The binder covers a face of YceD, the large ribosomal RNA subunit accumulation protein of Burkholderiales, that is built mainly from β-strands and carries a mix of charged and small polar side chains. The target sequence may represent one domain of the protein, and the binder is a 118-residue nanobody. Every structure and outcome here comes from computation, with no binding measured.

Target: MKARTWAPRKLDIGAFIESGESLSGETAVADLARLAEGLAQDADLSALPPVRWQAVGRTVPQRVGAPQRWLDLRAEGEFAWECQRCLHAVTLPVAIERSIRFVADEAAAAELDADSDDDVLAMARQFDLIELVEDELIMASPIVPRHDRCPTDVERHMRSEDDDSADAEESAESGERKNPFAVLAQLKKGGS

Starting nanobody: EVQLVESGGGLVQPGGSLRLSCTASGMIFSNPTMGWYRQAPGNQRELAATIWSERLINYADSVKGRFTISRDKNTVYLQMNSLKPEDTAVYYCHLINFRRNELAIDYWGQGTQVTVSS

Residues are numbered sequentially along each chain, not by an antibody scheme. The nanobody's CDR3 lies along the target strand that runs from Ser22 to Glu26, CDR1 reaches target Arg52, and CDR2 sits over target Arg74 and Glu76. Each variant is made from the running best and compared with it.

## Variant 1: Thr50Asp

Thr50Asp, in CDR2, outperforms the starting design in silico. The threonine only grazes target Arg74, whereas the aspartate forms a salt bridge with it. Pairing a carboxylate with this positive charge probably accounts for the gain, and Asp50 is carried forward.

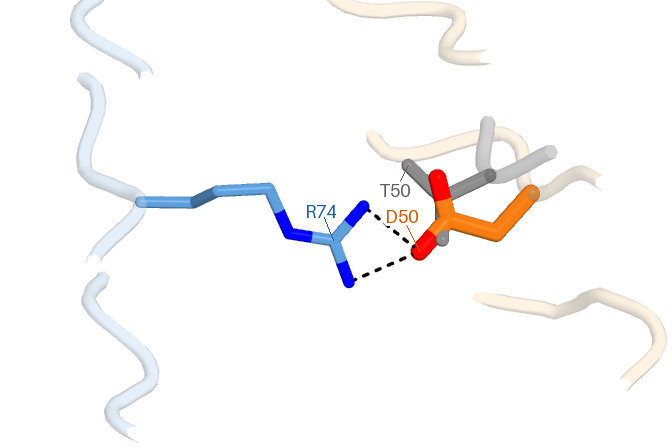
Thr50Asp beside target Arg74, with the old side chain gray, the new one orange and the target blue. Each close-up shows one of several predicted models, with close polar atoms joined by dashes; only those that persist from model to model count as bonds in the text.

## Variant 2: Glu102Gly

Glu102Gly, in CDR3, underperforms in silico. The glutamate has little contact with target Gly25 and Glu26, and the glycine makes a main-chain hydrogen bond with Glu26. These contacts do not explain the loss, though glycine may leave the loop too flexible.

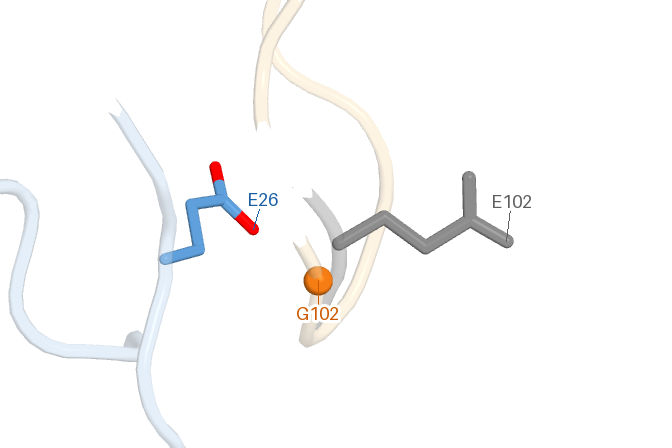
Glu102Gly near target Glu26.

## Variant 3: Leu103Phe

With Leu103Phe, the design underperforms by a wide margin in silico. The CDR3 leucine nestles against target Pro8, Leu23 and Trp53, but the variant has no reliably predicted placement. Both side chains are hydrophobic, so the likely problem is shape: a rigid ring may not fit where a branched chain does.

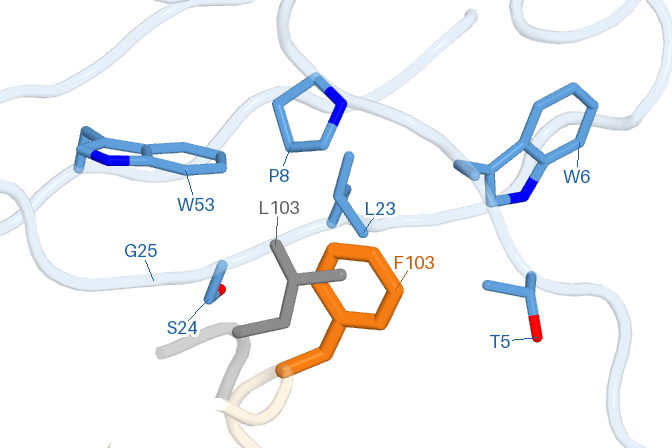
Leu103Phe among target Pro8, Leu23, Trp53 and their neighbors.

## Variant 4: Ala104Ile

Ala104Ile falls far below the running best in silico. This CDR3 alanine rests on target Ser24, and their backbones share a hydrogen bond. With isoleucine the complex cannot be modelled with confidence, perhaps because the extra bulk holds the two backbones apart.

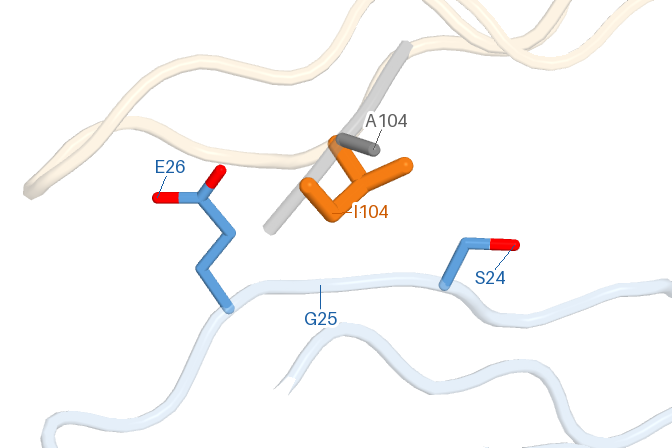
Ala104Ile laid onto the earlier pose, beside target Ser24, Gly25 and Glu26.

## Variant 5: Phe98Gln

Phe98Gln, also in CDR3, underperforms heavily in silico. The phenylalanine lies across target Gly25, Glu26 and Arg52, and its replacement leaves the binding mode uncertain. A flat ring can cover the exposed backbone at a glycine and lie against an arginine, which a flexible amide probably does less well.

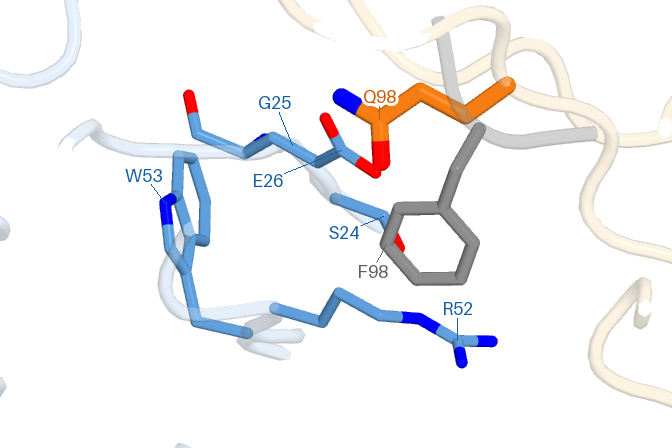
Phe98Gln laid onto the earlier pose, near target Gly25, Glu26 and Arg52.

## Variant 6: Ser53Gly

The CDR2 change Ser53Gly underperforms in silico. Serine hydrogen-bonds to target Glu76, while glycine keeps no consistent contact. Two hydrogen bonds appear elsewhere, from the backbone of binder Ser30 to target Arg52 and from binder Tyr37 to target Gln54, but they seem not to make up for the missing hydroxyl.

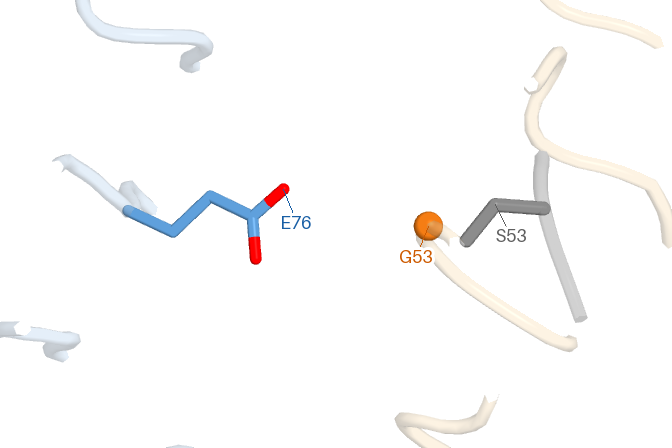
Ser53Gly near target Glu76.

## Variant 7: Arg99Tyr

In silico, Arg99Tyr underperforms the running best. Both side chains at this CDR3 position only brush target Glu26, so direct contacts offer no explanation. Losing a positive charge in the vicinity of that glutamate is one possible cause.

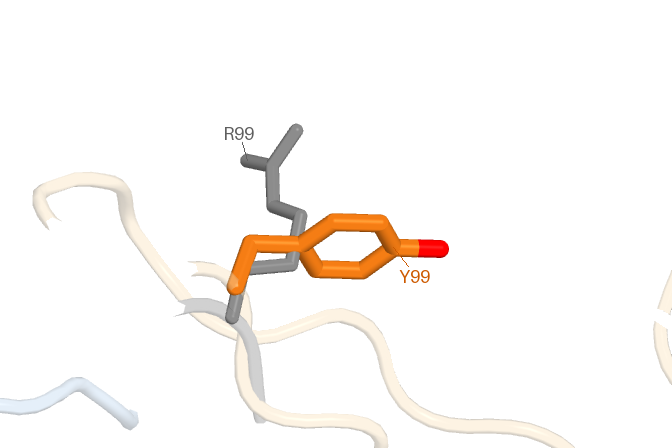
Arg99Tyr, with no target residue close enough to be drawn.

## Variant 8: Phe98Leu

Phe98Leu underperforms severely in silico. The ring's packing against target Gly25, Glu26 and Arg52 gives way to an unreliable model of the complex. Since leucine fares badly as glutamine does, hydrophobicity alone seems insufficient, and the site probably needs the breadth of an aromatic ring.

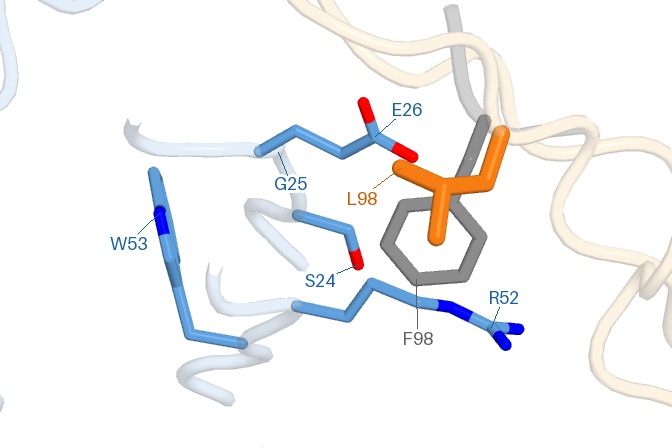
Phe98Leu laid onto the earlier pose, near target Gly25, Glu26 and Arg52.

## Variant 9: Ala104Arg

A large drop in silico follows Ala104Arg. Where alanine sits snugly against target Ser24, arginine yields no trustworthy arrangement of the two proteins. It differs from isoleucine in charge and flexibility, so their shared excess of size is the simplest explanation.

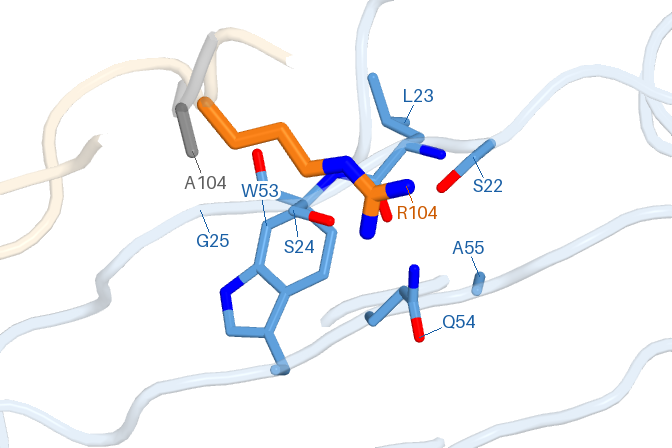
Ala104Arg laid onto the earlier pose, near target Ser22 to Gly25 and Trp53 to Ala55.

## Variant 10: Asn31Trp

Asn31Trp, in CDR1, greatly underperforms in silico. The asparagine hydrogen-bonds to target Arg52 through its backbone, and with tryptophan the nanobody's position becomes doubtful. Tryptophan has the same backbone atoms, so its bulky indole may be disturbing the loop or its approach to the target.

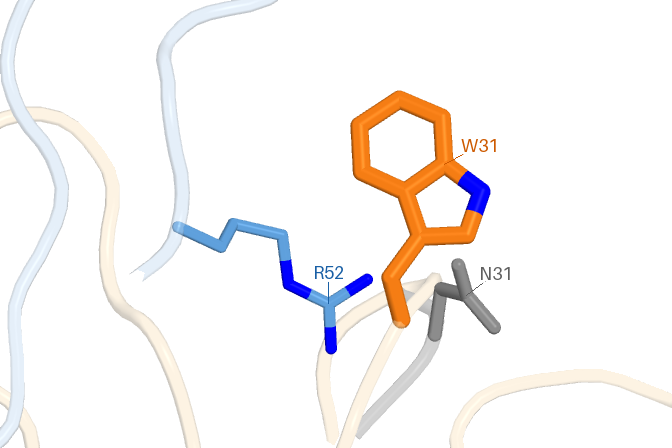
Asn31Trp laid onto the earlier pose, beside target Arg52.

## Variant 11: Leu56Gln

Leu56Gln performs about level with the running best in silico. The CDR2 leucine leans on target Glu76 and Ala95, which the glutamine scarcely reaches. That packing appears to contribute little, but the change offers no advantage and Leu56 stays.

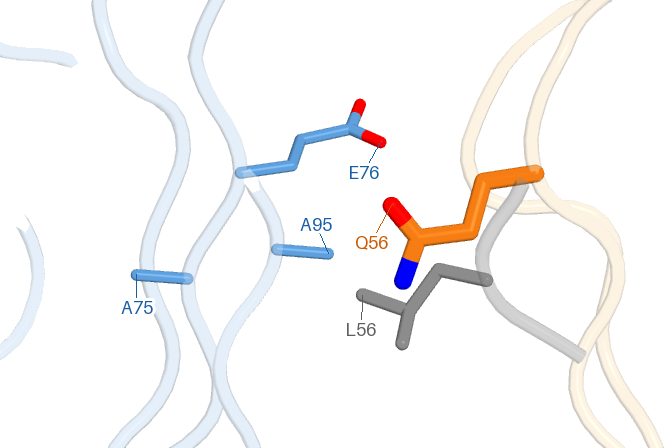
Leu56Gln near target Ala75, Glu76 and Ala95.

## Variant 12: Asp106Glu

The CDR3 change Asp106Glu outperforms the running best in silico. Aspartate hydrogen-bonds to target Ser22, and glutamate bonds to both Ser22 and Ser24. The extra methylene apparently lets the same charge reach a second serine on the strand. Glu106 joins Asp50 in the running best.

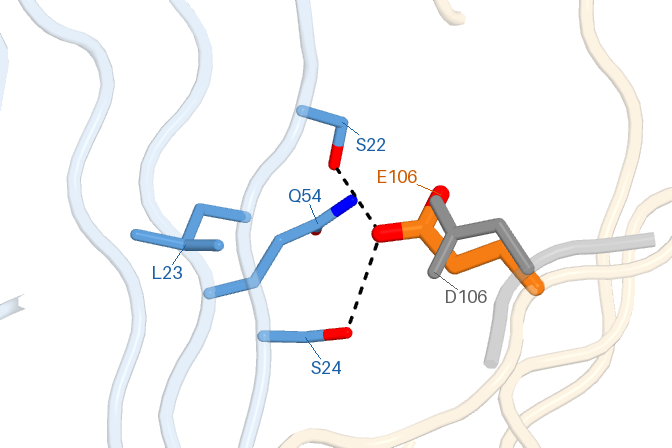
Asp106Glu near target Ser22, Leu23, Ser24 and Gln54.

## Variant 13: Asn31Glu

Asn31Glu makes essentially no difference in silico. The backbone hydrogen bond to target Arg52 persists, and the new carboxylate forms no salt bridge with it. A flexible polar side chain seems acceptable here, but Asn31 is retained.

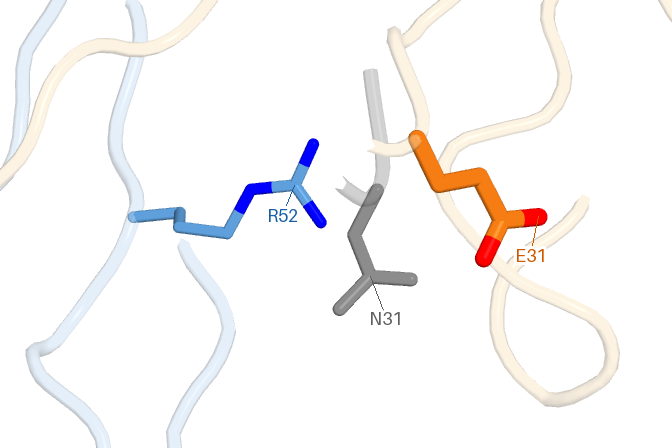
Asn31Glu beside target Arg52.

## Variant 14: Ala104Thr

Ala104Thr underperforms sharply in silico. Alanine's close pairing with target Ser24 is again replaced by a complex too uncertain to interpret. Threonine is only modestly larger, which suggests that there is room for little more than a methyl group.

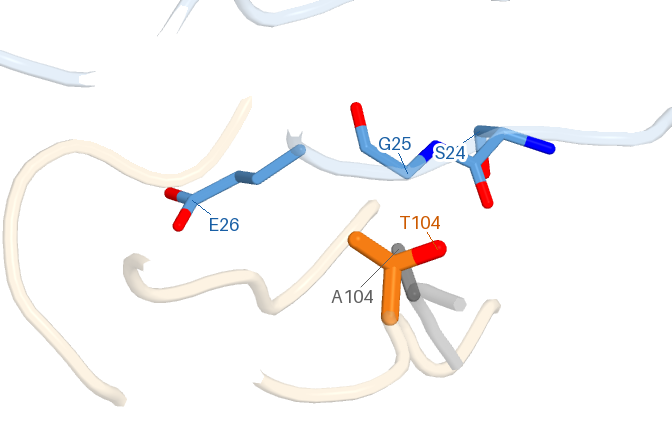
Ala104Thr laid onto the earlier pose, beside target Ser24, Gly25 and Glu26.

## Variant 15: Asn31Tyr

With Asn31Tyr, the design underperforms in silico. The backbone still bonds to target Arg52, but binder Ile96 loses its packing against target Gln54, hinting at a shift in the fit. Aromatic bulk may be the burden here, as tyrosine costs something, the larger tryptophan costs more, and glutamate is tolerated.

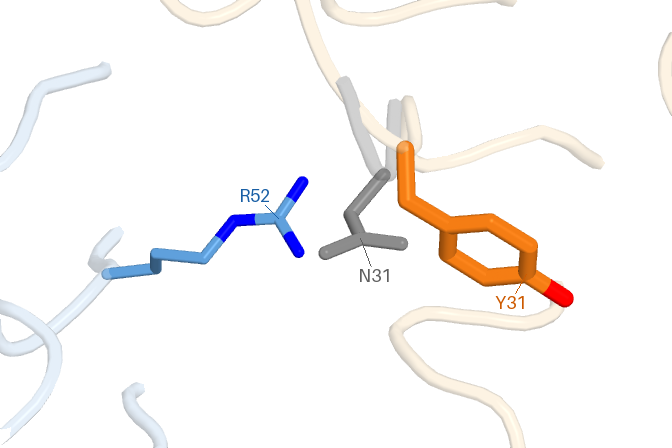
Asn31Tyr beside target Arg52.

## Variant 16: Ser53Asp

Ser53Asp leaves the design far behind the running best in silico. Serine hydrogen-bonds to target Glu76, whereas the aspartate variant finds no dependable docking position. Glycine merely removes that bond, while aspartate also brings two negative charges together, which could explain its greater cost.

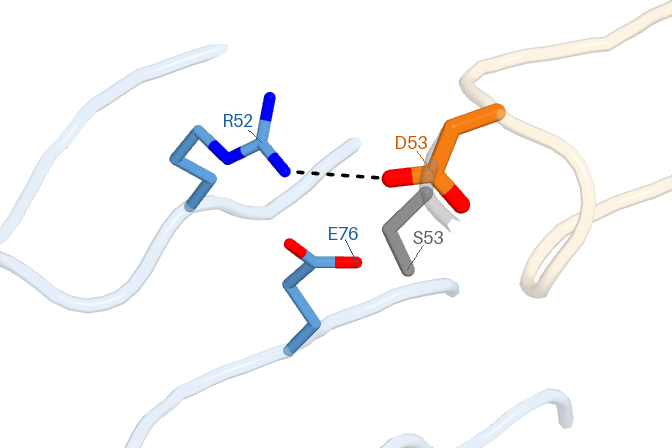
Ser53Asp laid onto the earlier pose, near target Arg52 and Glu76.

## Variant 17: Asn58Tyr

Asn58Tyr, in CDR2, outperforms the running best by a wide margin in silico. Asparagine hardly meets target Arg74 and Glu97, while tyrosine packs against both, probably because its ring spans the gap to their long side chains.

Other contacts shift too. Hydrogen bonds appear from the backbone of binder Ser30 to target Arg52, from binder Gln44 to the backbone of target Thr59, and from binder Trp52 to target Glu76. Binder Trp52 loses its backbone bond to target Arg52. Some of the gain may come from this resettling, and Tyr58 is kept.

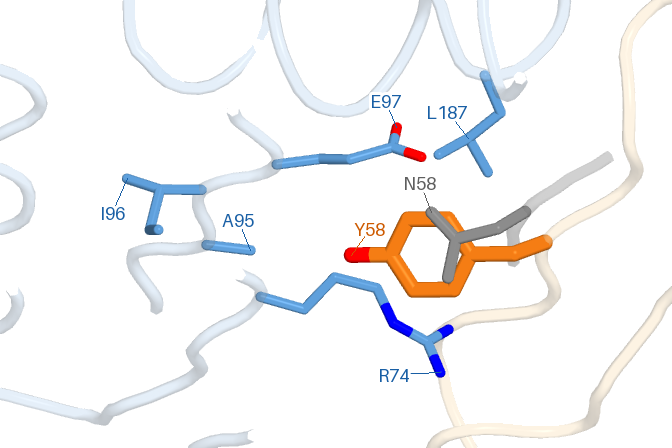
Asn58Tyr near target Arg74, Ala95, Ile96, Glu97 and Leu187.

## The resulting design

The best design overall is Thr50Asp+Asn58Tyr+Asp106Glu. It far outperforms the starting nanobody in silico, and its interface is predicted with confidence.

Final nanobody: EVQLVESGGGLVQPGGSLRLSCTASGMIFSNPTMGWYRQAPGNQRELAADIWSERLIYYADSVKGRFTISRDKNTVYLQMNSLKPEDTAVYYCHLINFRRNELAIEYWGQGTQVTVSS

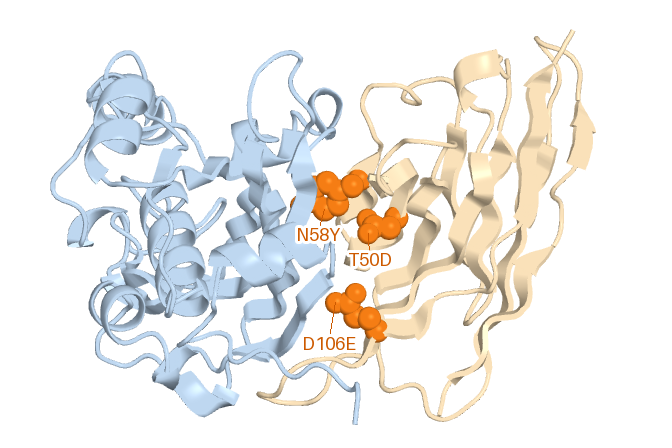
The whole final complex, with the target pale blue, the binder pale orange and the changed side chains as orange spheres.

## What the target asks of a binder

Along the target strand from Ser22 to Glu26, the predictions favor a closely fitted CDR3. That means an aromatic Phe98 over target Gly25 and Arg52, Leu103 against target Pro8, Leu23 and Trp53, and a small Ala104 at target Ser24. Glu106 supplies an acid long enough to reach both serines.

Across the neighboring strands, they favor an acid at binder position 50 for target Arg74, a tyrosine at 58 against target Arg74 and Glu97, and a small hydrogen-bond donor at 53 for target Glu76. Binder Trp52 packs broadly here, although no variant tests it. Binder positions 31 and 56 tolerate a polar glutamate and glutamine, respectively.

The predictions disfavor enlarging binder Ala104, removing the ring at 98, and placing an acid at 53 or an aromatic at 31, 99 or 103. Glycine is also unfavorable at 53 and 102. The predicted gains come from retaining the close fit and giving lightly engaged positions the charge, reach or surface to meet the target side chains beside them.